# Mutating a nanobody against a Planctomycetota protein

The target is a Planctomycetota protein annotated as "Signal peptide prediction", possibly just one domain of it.

Target sequence: MRIIRYLWASPYTALGCLVGATALATGGSGKLVDGVWEFHGGAAVRFLNRLPLPNVAAITLGHSVIGRTAQALEDTRSHERVHVRQFERWGFFMGPAYLGCSVVLWLRGRDYYRDNPFEREAYAKQ

Starting nanobody, numbered sequentially along the chain: QVQLVETGGGLVQPGGSLKLSCAASGSISYNSRMGWYRQAPGKQRELVATMRGDRVIESEDSVKGRFTISRDNAKNTVYLQMNSLKPEDTAVYYCNALVYGMPSLNYWGQGTQVTVSS

Every structure and binding outcome here is computed, and nothing has been measured.

## Round 1: M102F

Each round is compared with the reference, the best design so far, which is initially the starting nanobody. Binder Met102, in CDR3, lies against target Ile59, Thr60, His83, Phe87 and Tyr98, while its backbone hydrogen-bonds to Tyr98 and Glu119.

Predicted affinity is essentially unchanged, so Met stays. Phe loses the Thr60 contact but keeps the others. This largely aromatic pocket seems to accept either hydrophobic side chain.

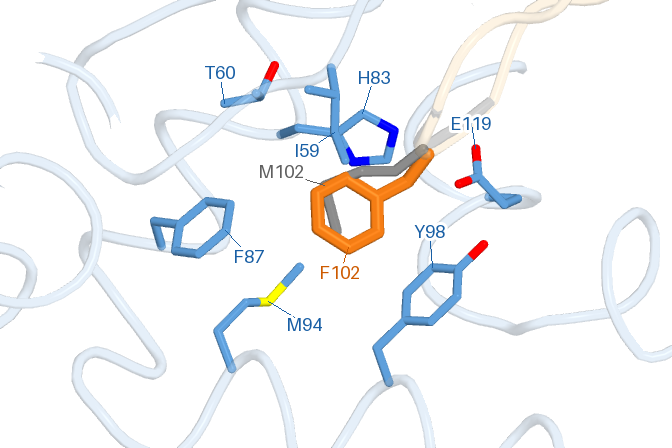
M102F among target Ile59, Thr60, His83, Phe87, Tyr98 and Glu119, with the old side chain gray, the new one orange and target residues blue. These views use one predicted model apiece and draw its polar contacts as dashes; the text goes by what most predictions agree on, which may be fewer bonds.

## Round 2: N31S and S104Q

Binder Asn31, in CDR1, touches target Tyr123. Ser104, in CDR3, pairs its backbone with the target strand at Ala57 and Ala58 and hydrogen-bonds to Glu80.

The pair badly underperforms in silico and is dropped. There is no reliable complex to inspect. Gln may be too long for the space between the strand and Glu80, but the two mutations can't be separated here.

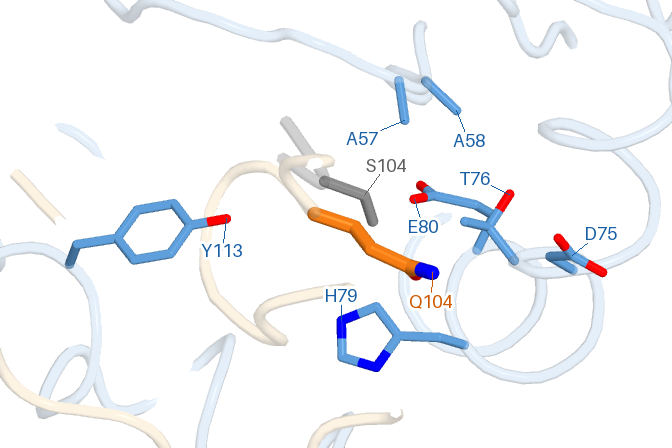
S104Q overlaid on the reference pose, near target Ala57, Ala58, Thr76, His79 and Glu80.

## Round 3: Y100G and S104W

In CDR3, Tyr100 rests against target Thr76, His79 and Tyr123, with a backbone hydrogen bond to Tyr123. Ser104 links the target strand to Glu80.

This variant ranks far lower, with no trustworthy binding geometry, and the reference stands. Gly removes an aromatic surface and loosens the loop, while Trp puts a bulky ring in a serine's place. Either could be responsible.

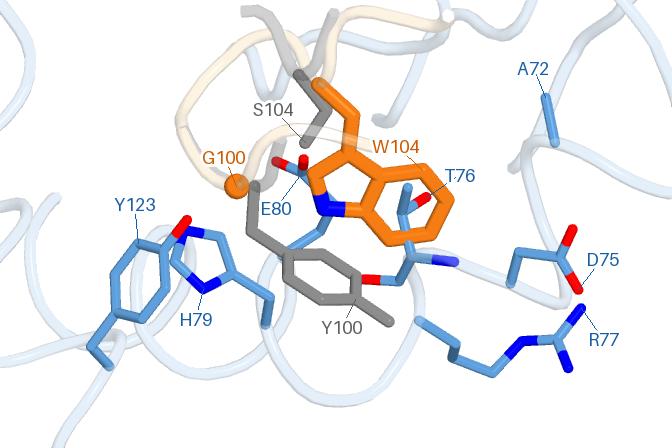
Y100G and S104W overlaid on the reference pose, with target Asp75, Thr76, His79, Glu80 and Tyr123.

## Round 4: Y100W and L105Q

Tyr100 again starts out against target Thr76, His79 and Tyr123. Further along CDR3, Leu105 makes hydrophobic contact with target Val56 and Tyr113.

Together the mutations are predicted to strengthen binding, and both enter the reference. Trp100 keeps the old contacts, reaches Gln126 and hydrogen-bonds to the Asp75 backbone, something its indole NH is equipped to do. Gln105 leaves Leu's partners to lie against Asn55 and hydrogen-bond to the Pro54 backbone. Binder Arg52 also engages target Tyr123 and Gln126. Satisfying these backbone groups plausibly helps, though neither mutation can be credited alone.

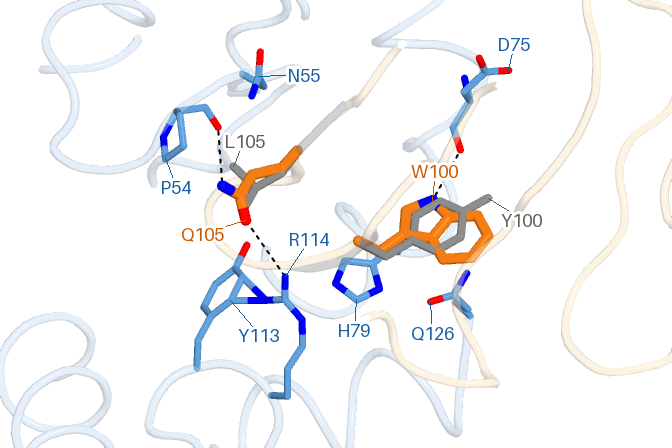
Y100W and L105Q with target Pro54, Asn55, Asp75, His79, Tyr113 and Gln126.

## Round 5: N31D and S104D

Both mutations introduce a negative charge. Asn31 contacts target Tyr123, and Ser104 bonds to Ala57, Ala58 and Glu80.

The result is a large predicted loss, and neither is kept. The model can't place the binder with confidence. Asp104 would sit beside target Glu80, so repulsion is a reasonable suspect, although this pair doesn't isolate it.

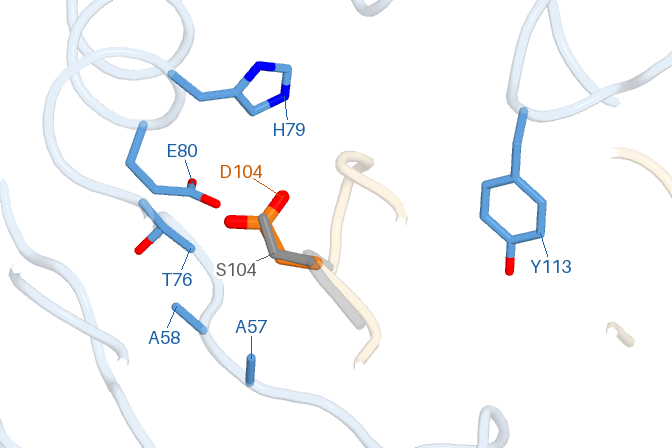
S104D near target Ala57, Ala58, Thr76, His79 and Glu80.

## Round 6: S32F and S104Q

Binder Ser32, in CDR1, only grazes target Tyr123, whereas Ser104 is hydrogen-bonded to the strand and Glu80.

Predicted affinity is far lower, so the reference stays. No dependable pose emerges. Gln104 has now fared poorly with two different partners, which points toward position 104 without clearing Phe32.

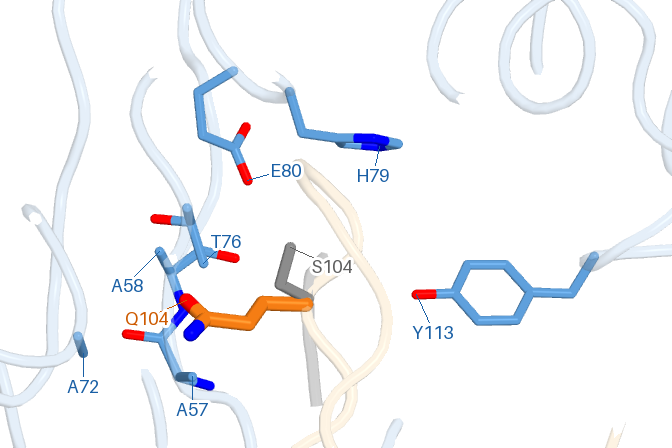
S104Q overlaid on the reference pose, beside target Ala57, Ala58, Ala72, Thr76 and Glu80.

## Round 7: L98H and G101N

In CDR3, Leu98 leans on target Asp75 and Thr76, and the Gly101 backbone hydrogen-bonds to His79.

The variant falls far below the reference in the ranking and is discarded. With the complex uncertain, the cause is a guess. His makes a hydrophobic contact more polar, and Asn adds a side chain where the loop may have no room for one.

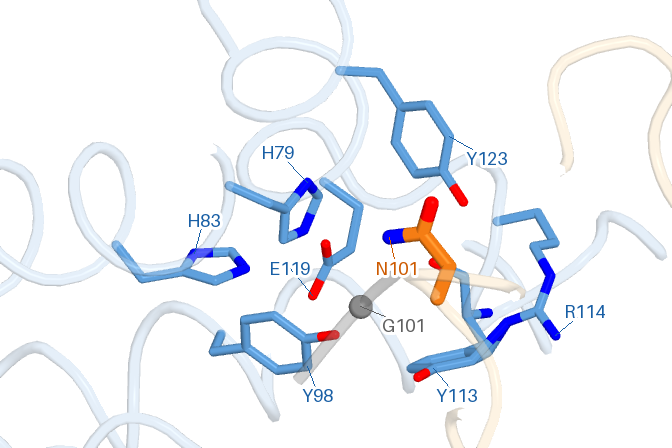
G101N overlaid on the reference pose, among target His79, His83, Tyr113, Glu119 and Tyr123.

## Round 8: S104V

This time Ser104, with its bonds to target Ala57, Ala58 and Glu80, changes alone.

Val is predicted to weaken binding drastically, leaving no convincing pose, and Ser stays. Val is only a little larger, but it branches close to the backbone and has no hydroxyl to offer Glu80. A tight site needing a small hydrogen-bond donor would fit the Gln, Trp and Asp results too.

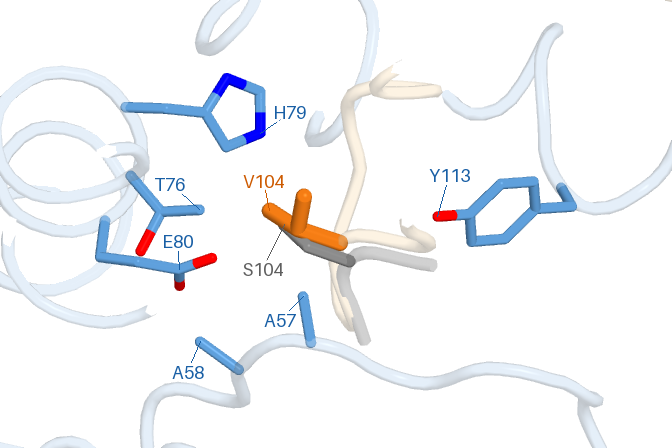
S104V with target Ala57, Ala58, Thr76, His79 and Glu80.

## Round 9: R52Q and G101A

Binder Arg52, in CDR2, hydrogen-bonds to the target Tyr123 backbone and touches Gln126. Gly101 meets His79 through its backbone.

The combination underperforms heavily in silico and isn't carried forward. The binder's placement is unresolved. Both Gly101 replacements have now accompanied large drops, suggesting tight space or a backbone shape that favors Gly, but each came with another mutation.

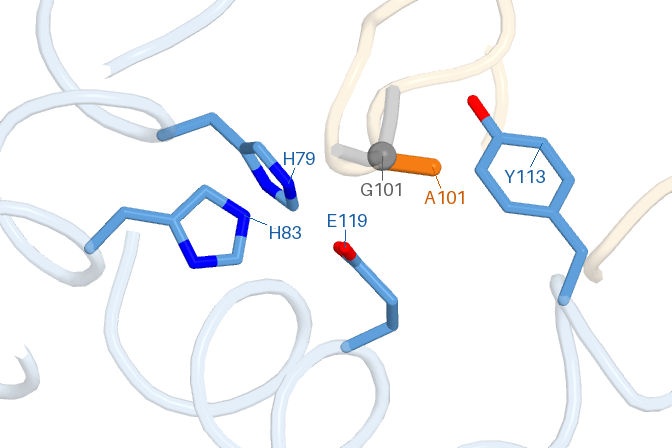
G101A near target His79, His83, Tyr113 and Glu119.

## Round 10: R52K

This mutation keeps the positive charge of Arg52, the residue contacting target Tyr123 and Gln126.

Lys ranks far lower, and Arg remains. No credible complex is predicted, so contacts can't explain the drop. Positive charge alone apparently isn't enough here.

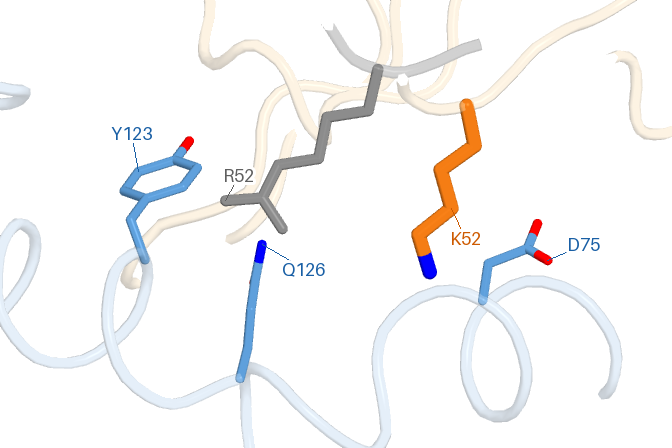
R52K with target Asp75, Tyr123 and Gln126.

## Round 11: S29Y and N31D

Both positions are in CDR1. In the current reference, Ser29 has no consistent target contact and Asn31 touches Tyr123.

Predicted affinity is higher, making this the new reference. Tyr29 lies against target Arg114 and Tyr123, and Asp31 keeps the Tyr123 contact. The backbone of binder Met102 also swaps its hydrogen bond from Tyr98 to Tyr113.

An aromatic ring suits Arg and Tyr neighbors, and Asp may complement Arg114's charge, but their contributions aren't separated. Asp31 being tolerated here makes Asp104 the likelier culprit in round 5.

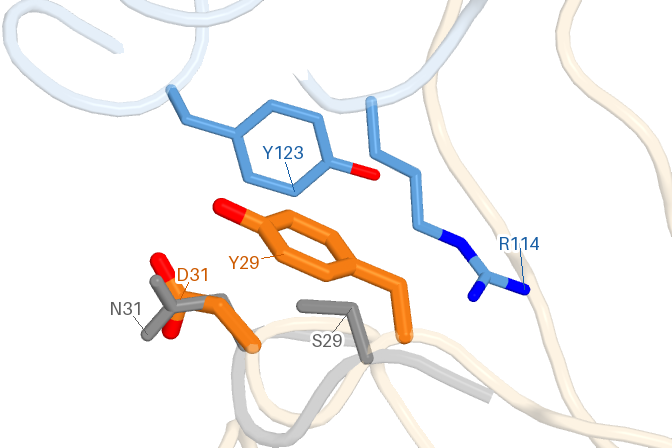
S29Y and N31D beside target Arg114 and Tyr123.

## Round 12: R52I

A branched hydrophobic residue replaces Arg52, which reaches target Gln126 and the Tyr123 backbone.

The variant ranks about level, so Arg is retained. Ile makes no lasting target contact. Meanwhile, binder Tyr29 shifts from target Tyr123 to Asp111, Asp31 forms a salt bridge with Arg114, and Met102 loses its bond to Tyr113.

Arg52's contacts therefore look dispensable in this background, perhaps because CDR1 compensates. Why Lys did so poorly in the earlier background remains unexplained.

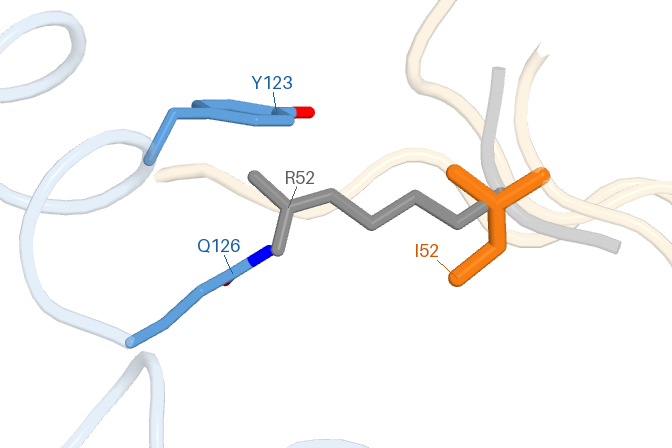
R52I near target Tyr123 and Gln126.

## Round 13: S27G

Binder Ser27, in CDR1, now just brushes target Arg114.

There is no clear predicted gain or loss, and the reference is unchanged. Gly gives up that faint contact, which probably contributes little.

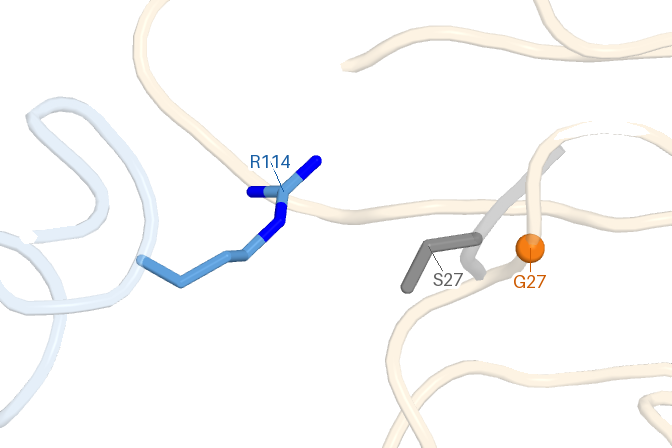
S27G near target Arg114.

## Round 14: P103A

Pro103, in CDR3, nestles against target Leu51, Leu53, Val56 and Ile59, with a backbone hydrogen bond to Tyr113.

Ala outperforms Pro in silico and joins the reference. It keeps Val56, Ile59 and the Tyr113 bond but loses both leucines. Binder Met102 trades its packing against Ile59 and Thr60 for backbone hydrogen bonds to Thr60 and His83, and Ser104 now touches Thr76.

Removing the proline ring probably lets the loop settle into better hydrogen bonding along the target strand, outweighing the lost hydrophobic contact.

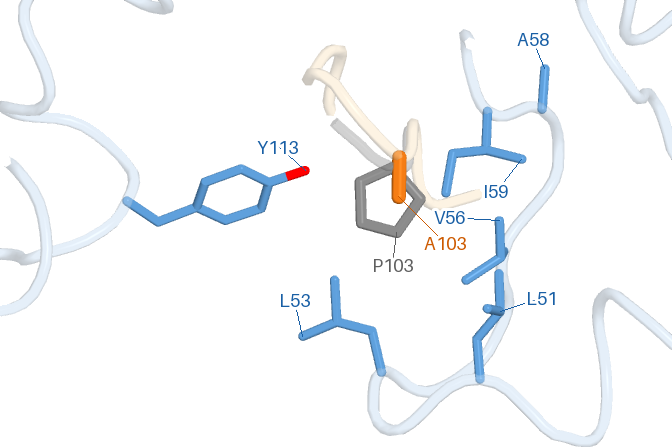
P103A among target Leu51, Leu53, Val56, Ala58, Ile59 and Tyr113.

## Round 15: V99I

Val99, in CDR3, makes only glancing contact with target Arg114 and Tyr123.

Predicted affinity holds roughly steady, so Val stays. Ile is just as peripheral, and its extra carbon seems to find nothing to fill. Binder Gln1 picks up a contact with target Pro54, with no evident benefit.

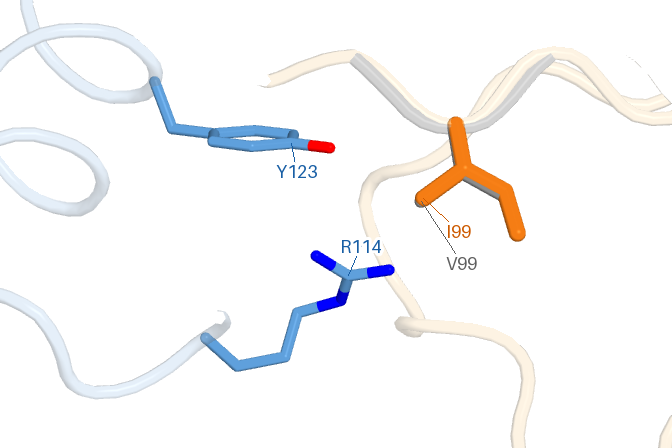
V99I near target Arg114 and Tyr123.

## The overall best design

The round 14 design carries S29Y, N31D, Y100W, P103A and L105Q. It ranks far above the starting nanobody, and its interface is predicted with confidence.

Final sequence: QVQLVETGGGLVQPGGSLKLSCAASGSIYYDSRMGWYRQAPGKQRELVATMRGDRVIESEDSVKGRFTISRDNAKNTVYLQMNSLKPEDTAVYYCNALVWGMASQNYWGQGTQVTVSS

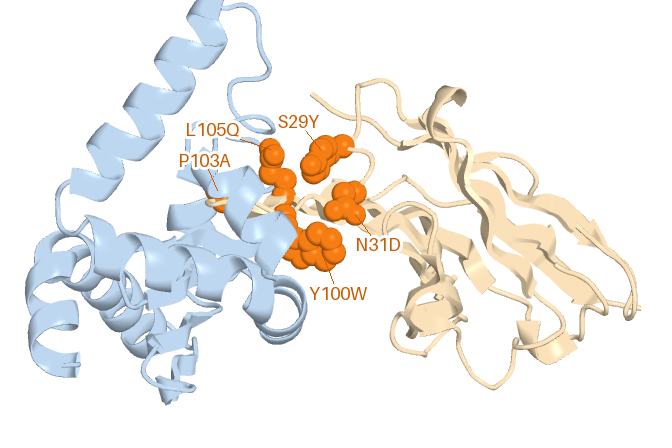
The final complex, with the target pale blue, the binder pale orange and side chains that differ from the start shown as orange spheres.

## What this target wants from a binder

The predictions favor a CDR3 that hydrogen-bonds through its backbone to the target's Asn55–Thr60 stretch while fitting against the neighboring helices. Within it, they favor Ser104 facing target Glu80, Ala over Pro at 103, and a sizable hydrophobic residue at 102, either Met or Phe. Trp100 against the helices and Gln105 at the Pro54 loop are supported as a pair.

Outside CDR3, Tyr29 with Asp31 suits the target's Arg114 and Tyr123 patch. Binder Arg33 keeps its salt bridge with target Asp75, though it is never varied. Positions 27 and 99 appear to matter little.

Above all, the predictions argue against bulkier, branched or acidic residues at 104. They also disfavor Lys52, although Ile is tolerated there. Keeping Gly101, Leu98 and an aromatic residue at 100 is prudent, but that evidence comes only from paired mutations.